Side-chain changes in a minibinder against a bacterial helix-turn-helix protein

The target is a bacterial DNA-binding helix-turn-helix protein, or one domain of it: MEQELIFKNRIRMWRAEKRISQGELAELVGVSRQTISSIENLQFCPSARLALLICVALEKSFEEVFYFDLEQSLSNKRKTKLLLEEQKE

The starting design is a 90-residue minibinder: SNEDEEEEFEELNEEFSEGFNFFKPKGGKKYTVKELYAAFKEFYEQAAKYVEELKKNLDTPEGKLLYKDAKKFLKRVKKQLKELKLLLNQ

Co-folded model of the target and the binder:
């Protein structure tokens, strides 16, 4: 089976660190609160422009905010198979 | 929703339409490494294009700061793209 990856983010975590709401982040980057919510909940992947603006607003690097991960169902892989074949965990 | 989405004809390139959503984390579709590399390469190219546009607005301190941060973002995305390419070549 080919490896399958999920593009995820830590926006909720970094927003909490800065103590700003979804609405406040949305305002900083010029989108609706619903857009931020959808990205946080992994319903939609942000555009490159929006991802850039989010990282700037949160003052974090790309990989601090966005990352690739195996589906949660493979959290048990520490013994059998690597994410990405050498995937980033 | 479509608004933030902006552009009707650019569903592919709007804030998170399917075309701009190179990664579809909503449980329906997952990417193989090959598909992910291709999608992330487009993501990188879109980021690079945006950074080039920001280069045209260096007249203000805000524009200069954004451009500086945008270049850092692009460098990190490029690094990630190279890592995906190495994985693809296994």
């Amino acid at each position: 089976m080919e490896q399958e990856l999920i593009f995820k983010n830590r926006i909720r975590m970094w927003r909490a660190e800065k103590r700003i709401s979804q609405g406040e982040l949305a305002e900083l980057v010029g989108v609706s609160r619903q857009t931020i919510s959808s990205i946080e909940n992994l319903q939609f992947c942000p555009s490159a422009r929006l991802a850039l603006l989010i990282c700037v607003a949160l003052e974090k690097s790309f990989e601090e905010v966005f990352y690739f991960d195996l589906e949660q169902s493979l959290s048990n892989k520490r013994k059998t198979k690597l994410l990405l074949e050498e995937q980033k965990e | 929703s479509n608004e933030d989405e902006e552009e009707e004809f650019e569903e592919l390139n709007e804030e998170f339409s399917e075309g701009f959503n190179f990664f579809k984390p909503k449980g329906g579709k997952k990417y193989t490494v090959k598909e992910l590399y291709a999608a992330f390469k487009e993501f990188y190219e879109q980021a690079a294009k945006y950074v080039e546009e920001l280069k045209k607005n260096l007249d203000t301190p805000e524009g200069k700061l954004l451009y500086k941060d945008a270049k850092k973002f692009l460098k990190r995305v490029k690094k990630q793209l190279k890592e995906l390419k190495l994985l693809l070549n296994q």

The site is largely hydrophobic. Binder helices 2 and 3 cover target Leu5, Ala48, Ala51, Leu52, Cys55, Val56, Phe62 and Phe68, while a binder loop reaches target Phe7, Phe44 and Cys45. All structures and binding outcomes here are computer predictions, not measurements. Each step modifies the best design so far, the incumbent, and is compared with it.

In step 1, F23N is expected to leave binding about as it is. Binder Phe23, in the loop, rests against target Phe7 and Cys45. Asn23 keeps the Phe7 contact and hydrogen-bonds to its backbone, but leaves Cys45 as the binder shifts. These gains and losses may cancel, and the change is not kept.

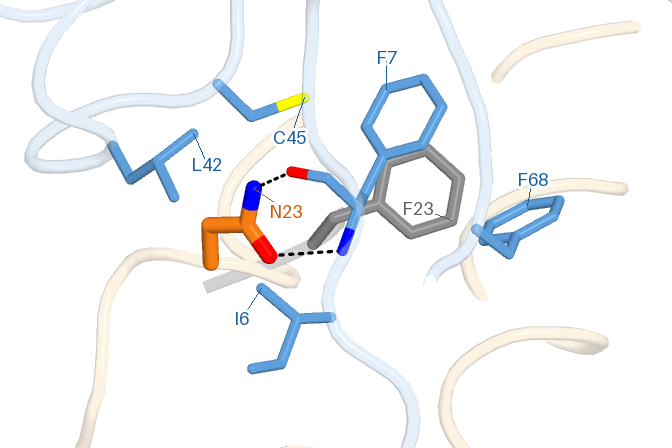
F23N near target Phe7 and Cys45, with the old side chain gray, the new one orange and target residues blue. Only one of the repeated predictions is pictured each time, with dashes for its possible hydrogen bonds; the text goes by what most predictions agree on, which may be fewer bonds.

For the G27A variant in step 2, we would expect weaker binding than the incumbent's. Binder Gly27, also in the loop, has no stable contact, whereas Ala27 forms a backbone hydrogen bond with target Leu42. That gain does not explain the decline. Glycine stays.

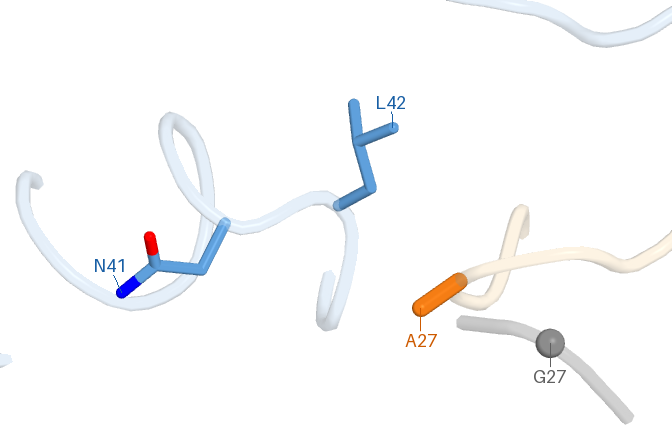
G27A near target Asn41 and Leu42, with the old binder overlaid on the new pose.

In step 3, Y50D weakens predicted binding. Tyr50, on binder helix 2, lies against target Arg49 and Leu52. Asp50 only grazes target Ala48 and Arg49, and the binder moves. A negative charge near the arginine apparently cannot replace the broad surface of the ring, so tyrosine stays.

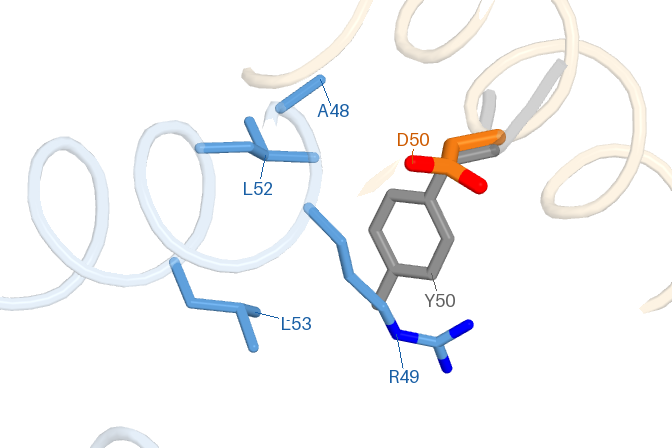
Y50D near target Ala48, Arg49, Leu52 and Leu53.

If F23S is made, in step 4, predicted binding stays about level. The small serine loses the ring's contacts with target Phe7 and Cys45, and the binder repositions. Those contacts therefore seem to contribute little. The incumbent stands.

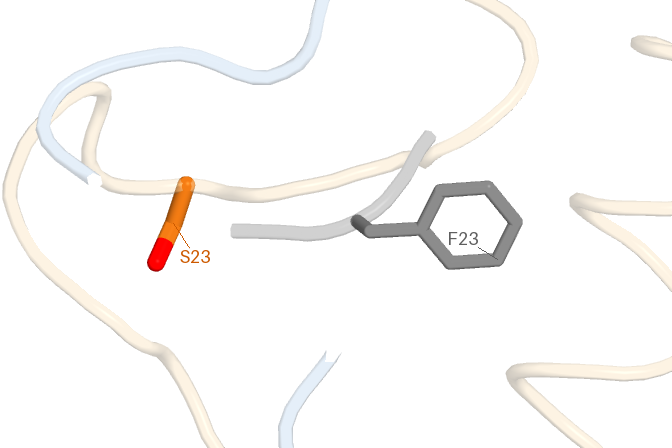
F23S, with the old binder overlaid on the new pose.

Introduced together in step 5, N21M and F40W give a predicted affinity that is severely compromised. Binder loop position 21 has no lasting contact before or after. On helix 2, Phe40 meets target Phe62 and Phe68, whereas Trp40 trades Phe68 for target Phe7 in a shifted pose. The larger ring may fit this aromatic patch poorly, but its effect is not isolated. Both changes are dropped.

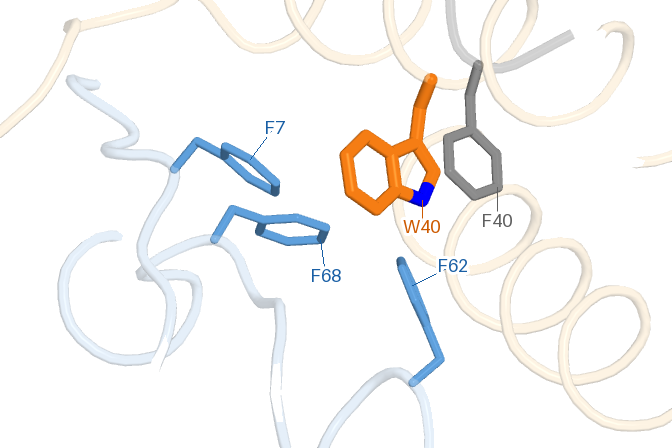
F40W near target Phe7, Phe62 and Phe68.

In step 6, the mutant carrying E8I and P25M looks like an improvement in predicted binding. Glu8, on binder helix 1, has no stable contact, but Ile8 settles against target Gln34, Thr35, Ser38 and Phe44. In the loop, Pro25 lies against target Phe44 and Cys45, while Met25 only brushes Cys45. The binder shifts, and its Glu11 now touches target Val31 and hydrogen-bonds to Ser32. A branched hydrophobic residue plausibly draws helix 1 into the interface, although neither change is tested alone. Both are carried forward.

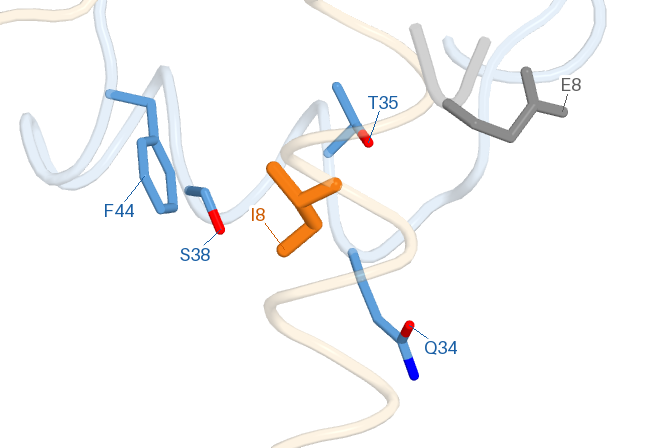
E8I near target Gln34, Thr35, Ser38 and Phe44, with the old binder overlaid on the new pose.

In step 7, F73I with L84W is expected to weaken binding greatly. Both sit on binder helix 3. Phe73 spans target Ala51, Leu52, Cys55 and Phe62, while Ile73 loses Ala51 and Phe62 and picks up Val56. Trp84 keeps the leucine's contact with target Phe68 and adds Leu5, but binder Gln80 parts from target Phe62 and Phe68. Poorer coverage of these rings may be the cause, and either change could be responsible. Neither is kept.

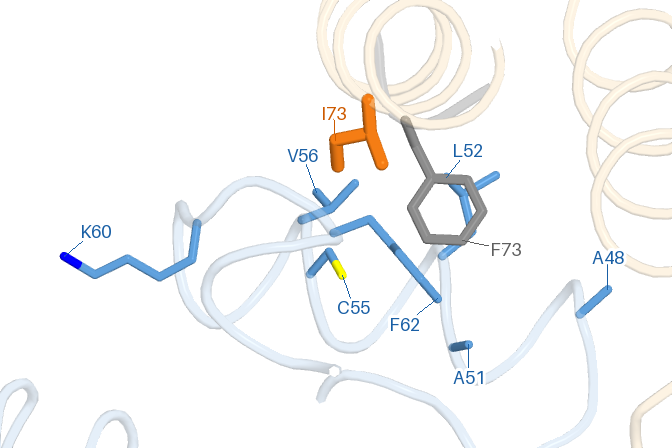
F73I near target Ala51, Leu52, Cys55, Val56 and Phe62.

For the R76K and L84R variant in step 8, we would expect far weaker binding than the incumbent's. On binder helix 3, Arg76 forms a salt bridge with target Glu63, and Leu84 rests on target Phe68. The variant cannot be placed reliably, so its contacts are unknown. Lysine preserves the positive charge, which makes the new charge beside Phe68 the likelier, though unproven, cause. The pair is discarded.

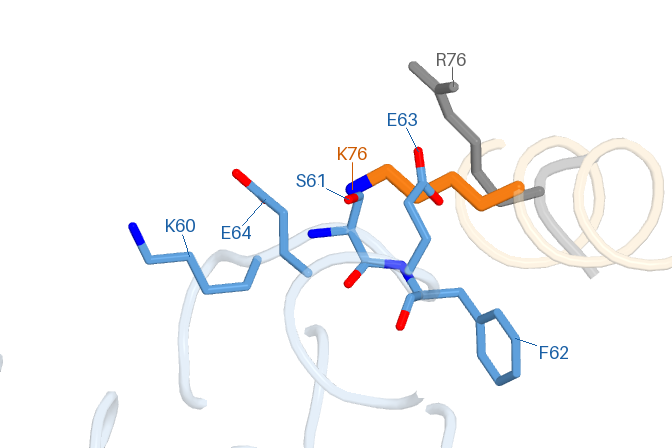
R76K near target Phe62 and Glu63, with the variant overlaid on the earlier pose.

In step 9, L36E sharply weakens predicted binding. Leu36, on binder helix 2, nestles against target Leu5 and Phe68, and the glutamate variant has no dependable bound structure. Burying a carboxylate among nonpolar side chains is probably too costly. The incumbent stands.

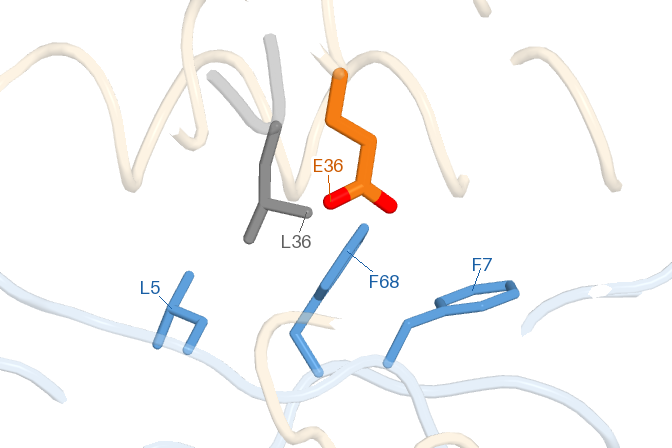
L36E near target Leu5, Phe7 and Phe68, with the variant overlaid on the earlier pose.

If D69K is made, in step 10, computed binding hardly moves. Aspartate and lysine at this helix 3 position both touch target Val56, suggesting that the sign of the charge matters little here. Aspartate stays.

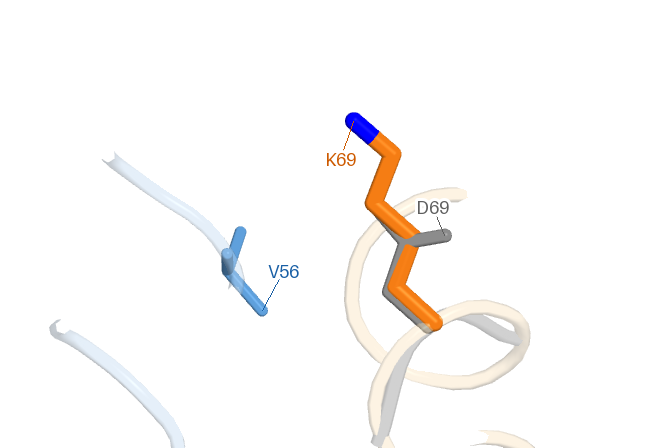
D69K beside target Val56.

Introduced in step 11, G27W and A47M give a much lower predicted affinity. Binder Gly27 now skims target Leu42 through Cys45, whereas Trp27 finds no stable partner. On helix 2, Ala47 just reaches target Ala48, while Met47 presses against Ala48 and Leu52. The loop gains contacts with target Ser47 and Phe7, but binder Leu66 loses target Val56. Added bulk at either position may disturb the fit, and neither change is kept.

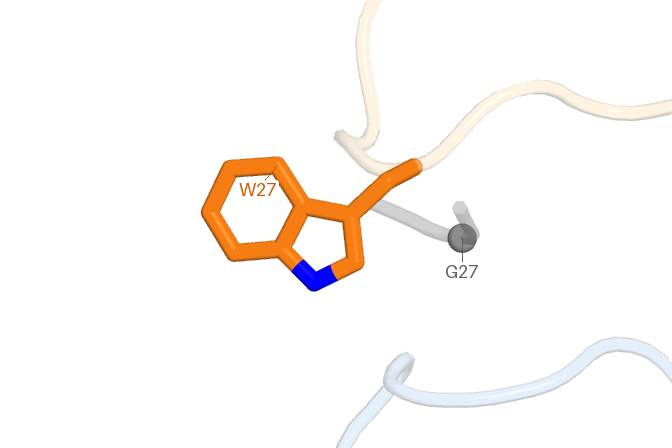
G27W, with the old binder overlaid on the new pose.

In step 12, the L36M mutant looks like a gain in modelled binding. Binder Met36 retains the leucine's contacts with target Leu5 and Phe68 and also reaches Ile6. Its longer, flexible side chain seems to follow the target strand better while remaining nonpolar, unlike glutamate. This variant becomes the incumbent.

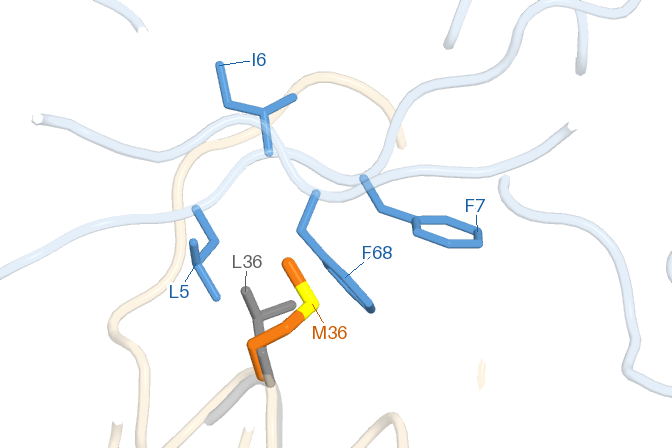
L36M near target Leu5, Ile6, Phe7 and Phe68.

In step 13, N13R is expected to leave binding essentially unchanged. Neither residue at this helix 1 position engages the target consistently, which may explain the tolerance, although binder Glu11 gains packing against target Ser32. The change is not retained.

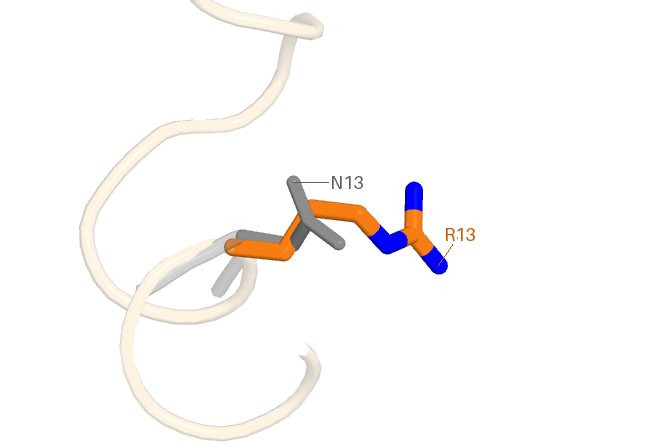
N13R on the binder.

For G27A in step 14, we would expect binding on par with the incumbent's. Binder Ala27 turns the glycine's glancing contacts with target Leu42, Phe44 and Cys45 into closer packing, but binder Gly28 loses its backbone hydrogen bond to Leu42. The contrast with step 2 suggests that alanine's effect depends on the surrounding design. Glycine stays.

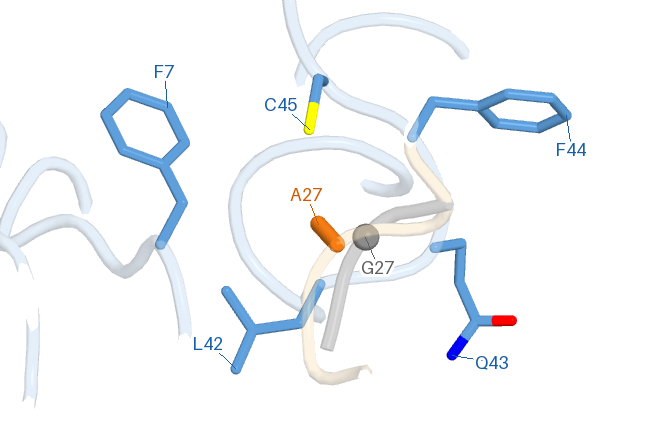
G27A near target Leu42, Gln43, Phe44 and Cys45.

In step 15, F23N leaves predicted binding about the same. Binder Phe23 now touches only target Cys45, and Asn23 makes no lasting contact. The ring again appears dispensable, but the incumbent stands.

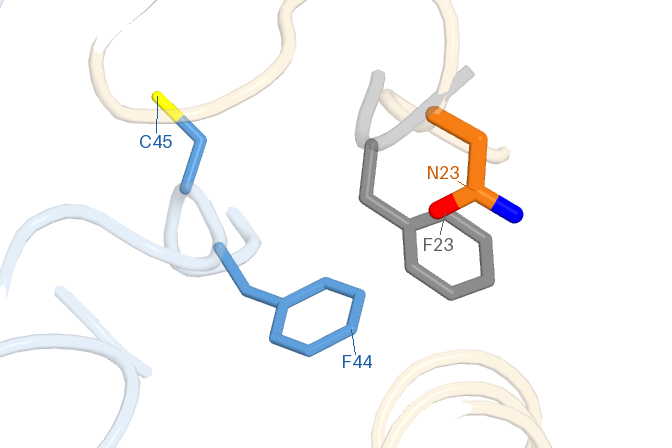
F23N near target Phe44 and Cys45.

If F43Y is made, in step 16, predicted binding goes down. Phe43, on binder helix 2, sits against target Ala48, Ala51 and Phe62. Tyr43 keeps both alanines, touches target Ser47 and hydrogen-bonds to its backbone, but loses Phe62. Binder Phe40 gains target Phe7, while binder Phe22 leaves target Cys45. The new hydrogen bond apparently does not repay the lost packing, so phenylalanine stays.

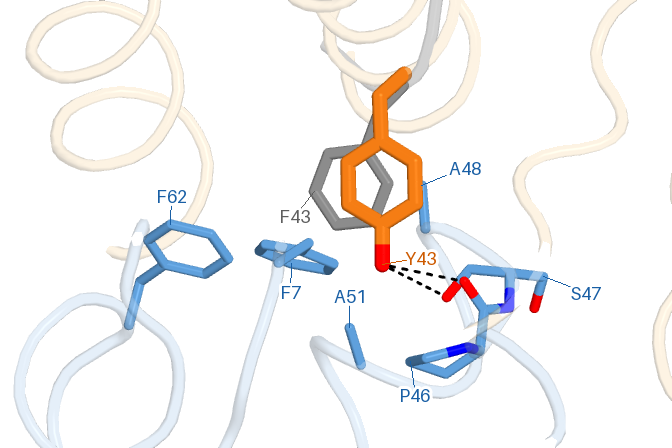
F43Y near target Ser47, Ala48, Ala51 and Phe62.

Introduced in step 17, E11S and E15A give a predicted affinity that is roughly conserved. On binder helix 1, Glu11 hydrogen-bonds to target Ser32 and Thr35, while Glu15 hydrogen-bonds to target Ser47 and forms a salt bridge with Arg49. Neither replacement holds a stable contact. However, binder Asn21 gains a backbone hydrogen bond with target Ser47 and touches Leu50, and binder Phe22 moves from target Cys45 to Thr35. The polar bonds may be worth little, or the loop may compensate. The pair is not kept.

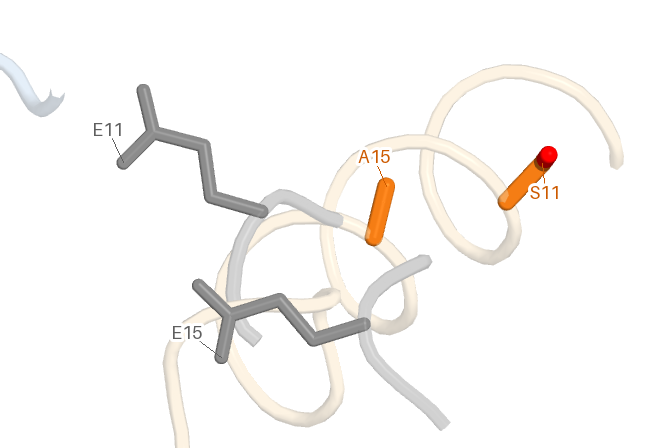
E11S and E15A, with the old binder overlaid on the new pose.

The best design overall carries E8I, P25M and L36M. Its interface is modelled with confidence, and it is predicted to bind better than the starting design.

Its sequence is: SNEDEEEIFEELNEEFSEGFNFFKMKGGKKYTVKEMYAAFKEFYEQAAKYVEELKKNLDTPEGKLLYKDAKKFLKRVKKQLKELKLLLNQ

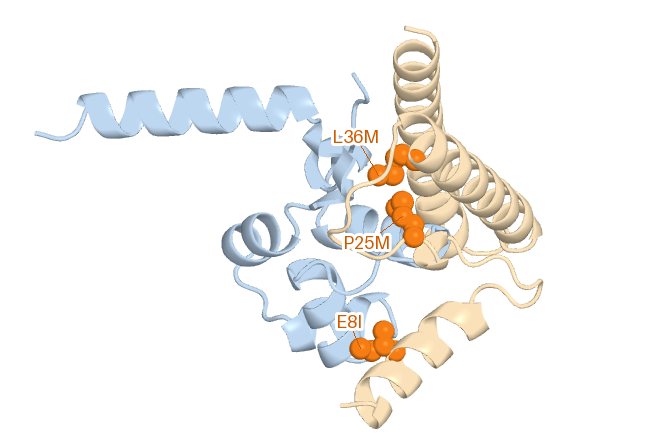
The final complex, with the target pale blue, the binder pale orange and the E8I, P25M and L36M side chains as orange spheres.

The predictions favor a binder that covers the target's hydrophobic face with closely fitting, uncharged side chains. At binder position 36, facing target Leu5, Ile6 and Phe68, they prefer methionine to leucine and strongly disfavor glutamate. They prefer Phe43 to tyrosine and Tyr50 to aspartate. Paired changes, which are less conclusive, support keeping binder Phe40, Phe73 and Leu84 over target Phe62 and Phe68, retaining Arg76 opposite target Glu63, and combining Ile8 with Met25.

Binder positions 13, 23 and 69 tolerate the replacements tried, as do 11 and 15 together. The predictions argue against placing charge in the hydrophobic patch, enlarging positions 27 and 47 together, and trading aromatic packing on target Phe62 for an extra hydrogen bond.